# Mutating a helical minibinder against a RidA family protein

The target was a RidA family protein from Deminuibacter soli. All structures, and all verdicts on whether a mutation helped, hurt or left binding alone, were computed rather than measured.

Target sequence: MVYQVENGKITEYWVQTDRLGLEEQLKHNQQAAAVKTGGKAPYTAAVAANGLLYVSGQIGTDAGGNLVNTSFEVEAQQVMQNLGNVLQTHGLAYNNLVNVTIYLTSMQQYAAINEVYSRYFTGAFPARVCIAVQELPKQARVEIAAVAALQAVK

Starting design: SLEEELEEIERKIKSLMMNIKIYLKNMKIYLPYYKKLMKEYKNTTDKKKKKKLKKELKEYMNLFKSYTKMIKALMKKMKKLMKKKKKVKKKMKR

Co-folded model of the target and the binder:
């Protein structure tokens, strides 16, 4: 069975296989999460306290830890996906976000980050700050930290 | 109460559906962009530019694979909640 498909074929194949392949996919996701949490870094990916989930800054690394950075747009998308992965692990969604901090290495990317970022929300946006800093880990151009509500925002 | 339990299940299902729609929306928006990059890759003769395009195309393909994995995980959670919803509705009929 060939799994490598073009974008249109991925969309159609995904719809057809969603109902049956979920169990195998969860096993792979659990393995990837375990590898990520086994590092020596002096921080936790997310900490729950007082009804909130505090999410550590996410940069645009793939599952292997390599920075996805050929364009700012693809890097920013990887950051948003990594943020979504942390939220999903805790049973949350982007609409649970209440506070977002965006770090850029240049404000010239402000319009580009807004375009990517806004696509992850369907209603009200969370509170947000976006600032430029001198440097980010691994020569990243964007890093996003966030706080989510553990219950739906009312 | 069973009514409160049903309402919570329905809210969770709605939230999962919203996230699935977000991932699908992003894949749909970037598919034309990926196709544009593929055309540029096939048409460029500049070796340095061609190498950069090849790397970016691979990055987008991996991003789409990751979106697919996330959607599959959300669908599994939604399937569990649909089963739970059915049980709660059955109890309410009694």
């Amino acid at each position: 069975m060939v799994y490598q498909v073009e974008n249109g074929k991925i969309t159609e194949y995904w719809v057809q296989t969603d109902r049956l392949g979920l169990e195998e996919q969860l096993k792979h996701n659990q393995q990837a999460a375990a590898v990520k949490t086994g590092g020596k870094a002096p921080y936790t990916a997310a900490v729950a306290a007082n009804g909130l989930l505090y999410v550590s800054g996410q940069i645009g690394t793939d599952a292997g830890g390599n920075l996805v950075n050929t364009s700012f747009e693809v890097e920013a998308q990887q950051v948003m996906q990594n943020l979504g992965n942390v939220l999903q692990t805790h049973g949350l969604a982007y609409n649970n976000l209440v506070n977002v901090t965006i770090y850029l290495t240049s404000m010239q990317q402000y319009a580009a980050i807004n375009e990517v970022y806004s696509r992850y929300f369907t209603g009200a946006f969370p509170a947000r700050v976006c600032i430029a800093v001198q440097e980010l880990p691994k020569q990243a151009r964007v890093e996003i930290a966030a706080v989510a509500a553990l219950q739906a925002v009312k | 109460s069973l009514e409160e339990e049903l309402e919570e299940i329905e809210r969770k299902i709605k939230s999962l559906m919203m996230n699935i729609k977000i991932y699908l929306k992003n894949m749909k928006i970037y598919l034309p962009y990926y196709k544009k990059l593929m055309k540029e890759y096939k048409n460029t003769t500049d070796k340095k530019k061609k190498k950069k395009l090849k790397k970016e195309l691979k990055e987008y393909m991996n991003l789409f694979k990751s979106y697919t994995k996330m959607i599959k995980a959300l669908m599994k959670k939604m399937k569990k909640l649909m089963k739970k919803k059915k049980k709660v509705k059955k109890k309410m009929k009694r």

The 94-residue binder laid two helices against the target. Its first helix ran from target Ala93, Tyr94 and Asn95 past Tyr120 to Glu73 and Arg119, both hydrogen-bonded by binder Tyr30. On the second helix, binder Glu59 held the target loop from Val68 to Thr70, while binder Leu63, Tyr67, Met70 and Leu74 followed the target helix from Gln77 to Gln88. This was the first working design, and each mutant was compared with the working design it came from.

1. K55Y replaced a second-helix lysine that grazed target Asn69 and Thr70. The mutant was predicted to bind far worse. It could not be placed reliably on the target, so contacts offered no explanation.

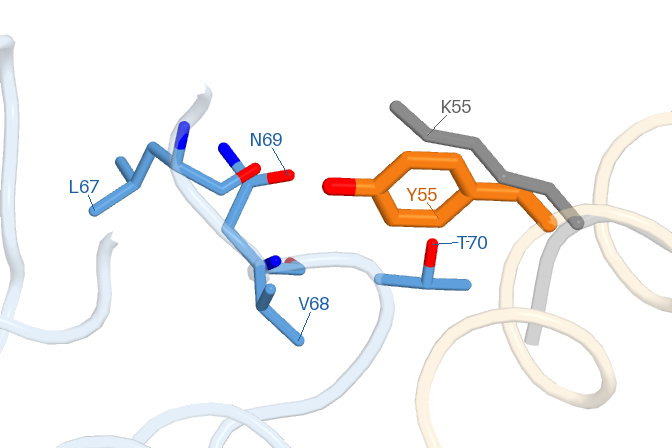
K55Y overlaid on the earlier pose near target Asn69 and Thr70, with the old side chain gray, the new one orange and target residues blue. The close-ups each come from a single predicted structure, whose polar contacts are dashed; only those that persist from model to model count as bonds in the text.

2. N19M changed a first-helix asparagine that rested on target Ala93. The modelled interaction got stronger, and the mutation was kept. In a shifted pose, methionine reached target Gly84 and Tyr94 as well as Ala93. Glycine has no side chain, so it probably left room that a long, flexible, nonpolar group could fill.

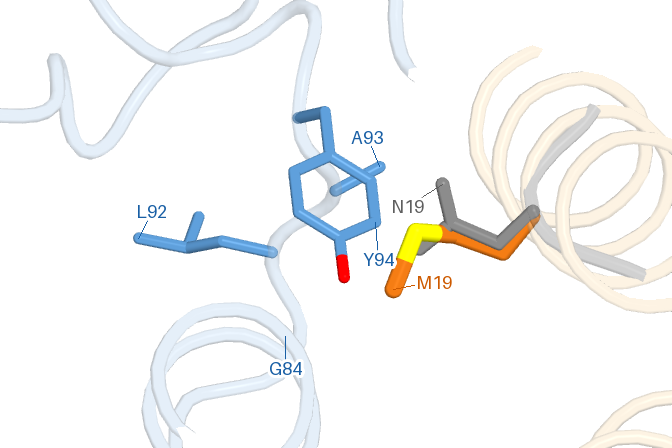
N19M beside target Gly84, Ala93 and Tyr94, with the old binder overlaid on the new pose.

3. Y23N, one helical turn along, removed a ring that lay against target Tyr94. This mutant was expected to be a much stronger binder and became the working design. Asparagine hydrogen-bonded to target Gln81, and the pose shifted, giving up some packing but adding hydrogen bonds from binder Ser15 to target Asn95 and binder Asn26 to target Tyr120. The smaller polar side chain may have let the helix settle where these partners could meet.

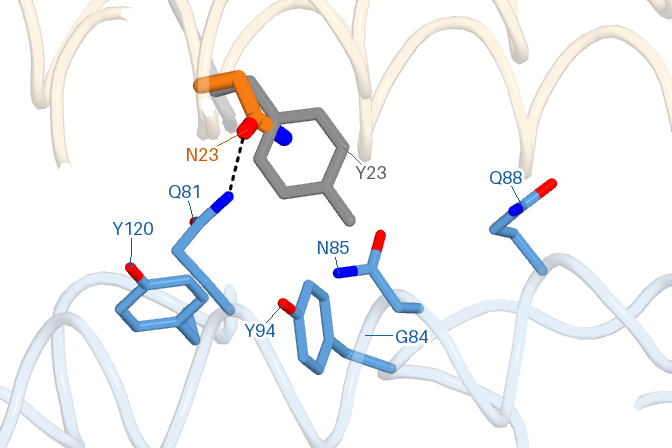
Y23N among target Gln81, Tyr94 and Tyr120.

4. M19K put lysine where methionine met target Gly84, Ala93 and Tyr94. It was predicted to be very harmful. No dependable pose emerged. Lysine is also long and flexible, but its charged tip would probably be costly to bury in this patch.

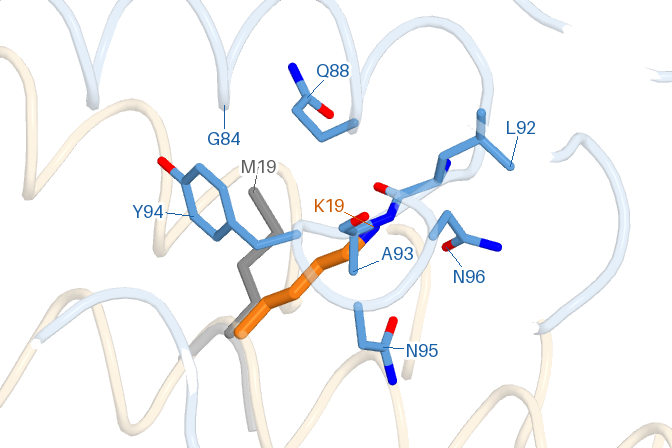
M19K overlaid on the earlier pose near target Gly84, Ala93 and Tyr94.

5. Y34F took the hydroxyl off a first-helix tyrosine that only brushed target Leu22. The mutation was predicted to be harmless but no improvement, and was not kept. Phenylalanine made no lasting target contact, suggesting that this position contributed little.

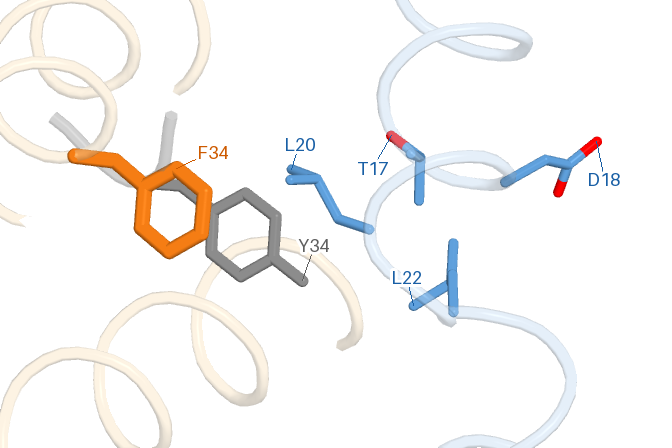
Y34F near target Leu20 and Leu22.

6. N26L replaced the first-helix asparagine that hydrogen-bonded to target Tyr120. The modelled interaction got weaker. Leucine still touched that tyrosine, but although similar in size to asparagine, its side chain cannot form hydrogen bonds. That loss probably mattered, though binder Tyr30 also lost its bond to target Gln77, and binder Lys55 its bond to target Asn69.

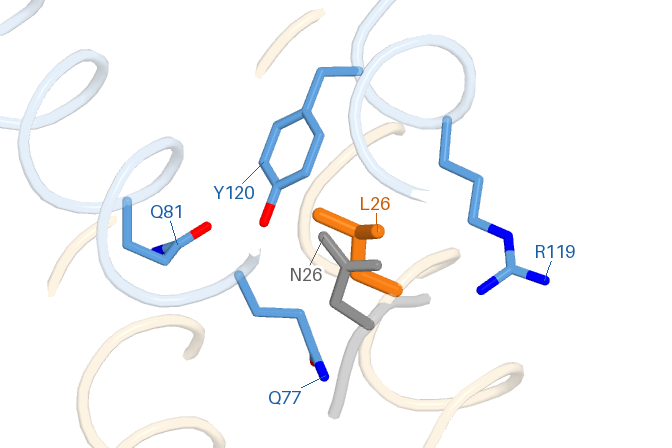
N26L with target Gln77, Arg119 and Tyr120.

7. M19H exchanged the methionine lying on target Gly84, Ala93 and Tyr94 for histidine. The result was expected to be a far weaker binder. Histidine missed Gly84, the pose shifted, and binder Asn26 lost its bond to target Tyr120. A rigid, polar ring apparently fitted this patch poorly.

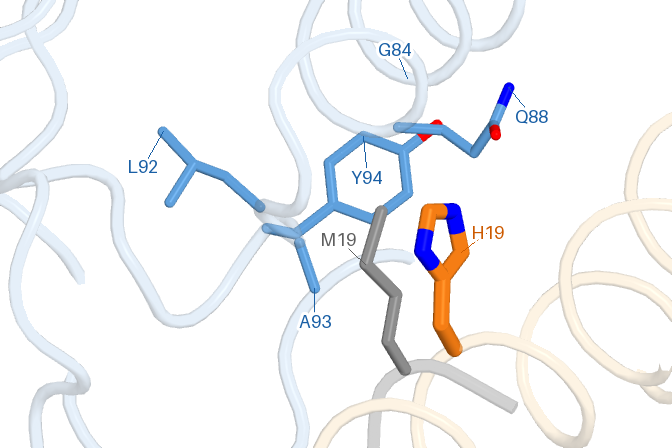
M19H beside target Gly84, Ala93 and Tyr94.

8. N62Y altered a second-helix asparagine that hydrogen-bonded to target Asp62. Predicted binding stayed about the same, and the working design stood. Tyrosine leaned on target Asp62 and Gln78 and bonded to the backbone of target Ala63, perhaps just trading one set of interactions for another of similar worth.

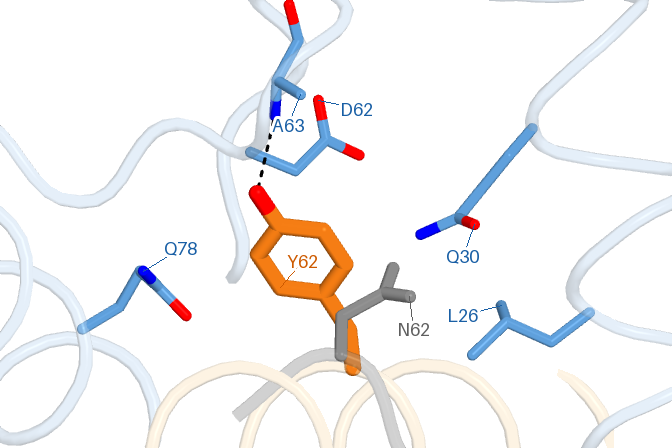
N62Y with target Asp62, Ala63 and Gln78.

9. N26A cut the asparagine bonded to target Tyr120 back to a methyl group. This mutant was predicted to bind much worse, and its pose was uncertain. Alanine offers neither asparagine's hydrogen bond nor leucine's bulk, which may explain why it fared worst of the three.

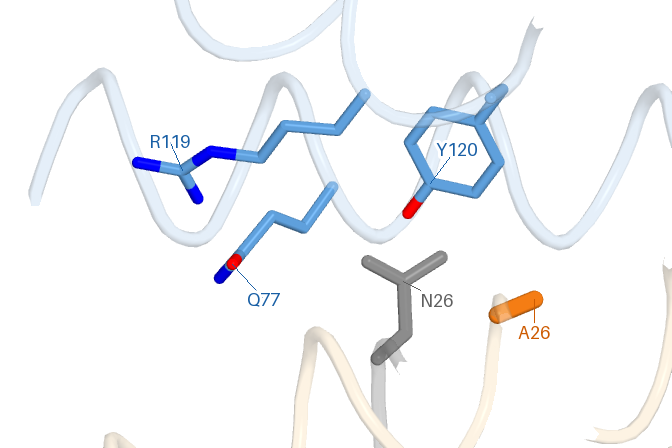
N26A near target Gln77, Arg119 and Tyr120.

10. L63M changed a second-helix leucine that pressed against target Gln77. The modelled interaction got much weaker. Methionine kept that contact and its backbone bonded to target Gln81, but binder Asn23 and Asn26 lost their bonds to target Gln81 and Tyr120. A change of shape on one helix seems to have disturbed the polar contacts of the other.

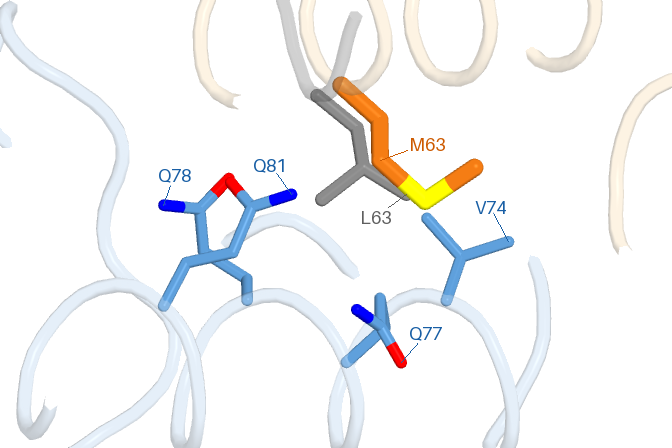
L63M among target Val74, Gln77 and Gln81.

11. M19L substituted leucine for the methionine covering target Gly84, Ala93 and Tyr94. It was predicted to be strongly harmful. Leucine touched target Gln88 instead of Gly84, and binder Ser15 lost its bond to target Asn95. Being nonpolar was apparently not enough, as the shorter, branched side chain lacked methionine's reach.

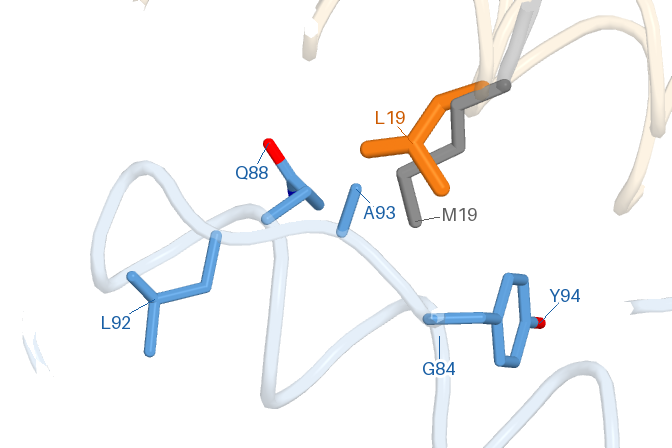
M19L with target Gly84, Gln88, Ala93 and Tyr94.

12. I20F enlarged a first-helix isoleucine that had no regular partner on the target. The mutant was predicted to bind about equally well and was set aside. The ring met target Tyr3, Val5 and Ile10, but these contacts outside the main site seemed to add little.

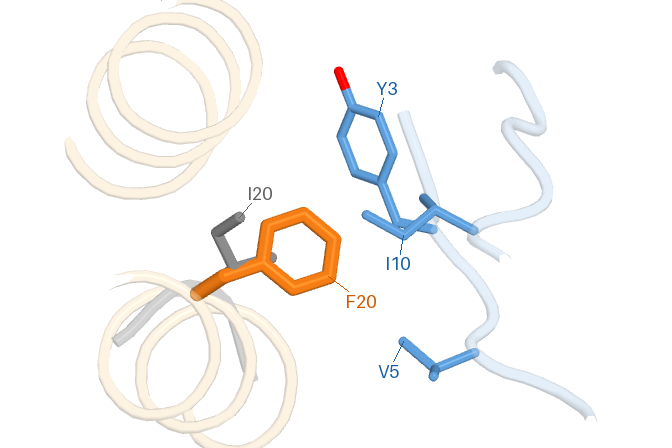
I20F beside target Tyr3, Val5 and Ile10.

13. M19S placed serine where methionine spanned target Gly84, Ala93 and Tyr94. Modelled binding weakened sharply. Serine only skimmed Ala93 and Tyr94, the pose moved, and binder Asn23 and Asn26 lost their hydrogen bonds to the target. Serine was probably too small to keep the helix seated.

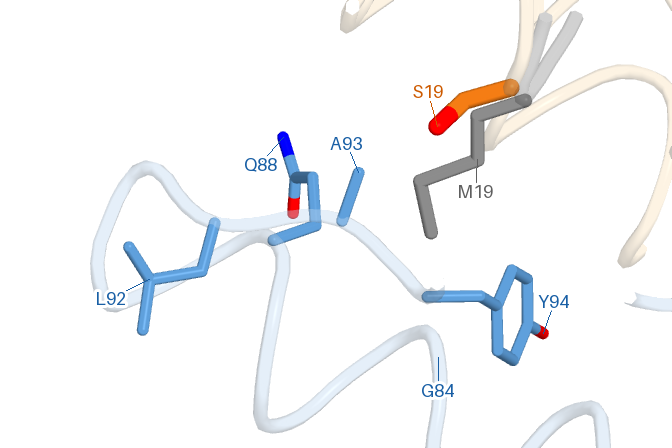
M19S near target Gly84, Ala93 and Tyr94.

14. F64A removed a second-helix ring that made no consistent target contact. This was expected to be a much weaker binder. Alanine touched target Leu22, while binder Asn62 lost its bond to target Asp62 and binder Lys77 its packing against target Gln88. The contacts gave no clear explanation, though phenylalanine may have supported the binder's own fold.

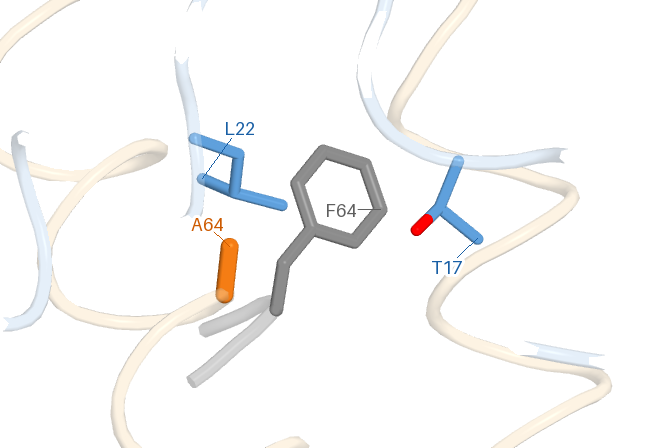
F64A with target Thr17 and Leu22.

15. Y67K replaced a second-helix tyrosine that hydrogen-bonded to target Gln77 and lay across target Gln81. The mutation was predicted to be very harmful. Lysine bonded to Gln81, but the binder took a different pose. A flexible, charged chain probably could not stand in for a flat ring tipped with a hydroxyl.

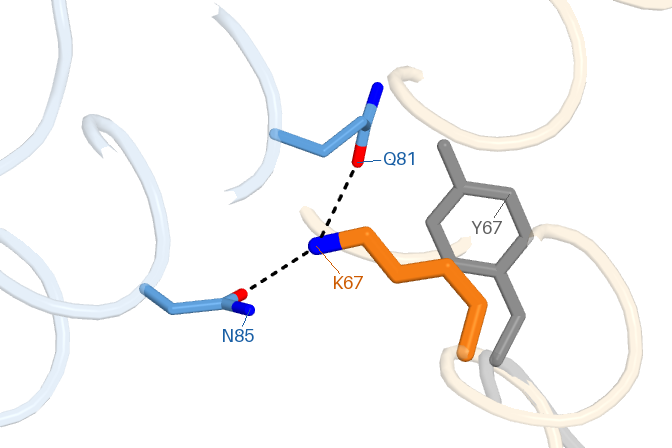
Y67K near target Gln81 and Asn85, with the old binder overlaid on the new pose.

16. L16F changed a first-helix leucine with no stable hold on the target. The mutant was predicted to bind better and became the working design. Phenylalanine settled on target Gly91 and Leu92, while binder Met18 gained contact with target Thr122 and binder Asn26 a bond to target Gln77. The larger ring likely extended the nonpolar patch around binder Met19.

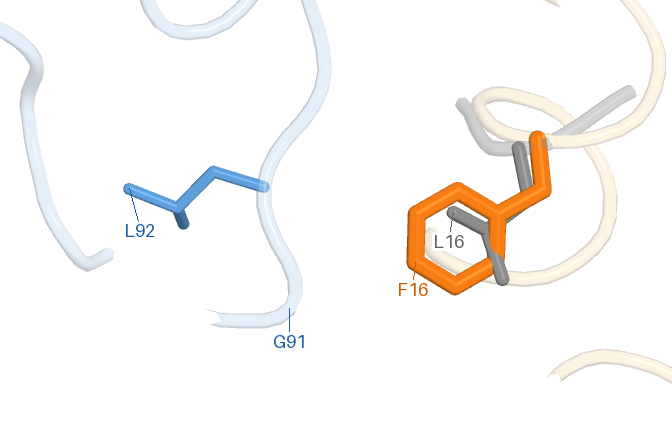
L16F beside target Gly91 and Leu92, with the old binder overlaid on the new pose.

The best design overall carried N19M, Y23N and L16F. It was predicted to bind far better than the starting design, with a confidently modelled interface.

Final design: SLEEELEEIERKIKSFMMMIKINLKNMKIYLPYYKKLMKEYKNTTDKKKKKKLKKELKEYMNLFKSYTKMIKALMKKMKKLMKKKKKVKKKMKR

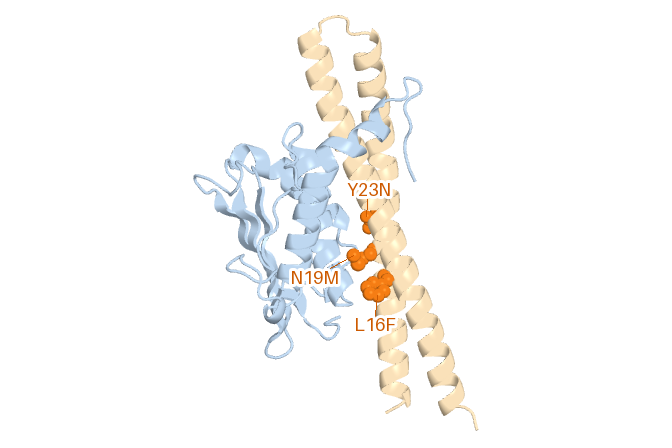
The final complex, with the target pale blue, the binder pale orange and the side chains changed by L16F, N19M and Y23N as orange spheres.

The predictions favored a binder that paired a nonpolar patch with a hydrogen-bond network. The patch needed methionine at binder position 19, against target Gly84, Ala93 and Tyr94, and benefited from phenylalanine at 16, against target Gly91 and Leu92. The network favored small amides at binder positions 23 and 26, facing target Gln81, Gln77 and Tyr120, with binder Leu63 and Tyr67 alongside. Binder Tyr30 and Glu59 made hydrogen bonds in both the starting and final designs, though neither was tested by mutation.

The predictions argued against lysine, histidine, leucine or serine at binder position 19, nonpolar replacements at 26, and the mutations K55Y, L63M, F64A and Y67K. Even residues with little target contact could matter, and extra contacts from aromatic rings at binder positions 20 and 62 brought no predicted gain.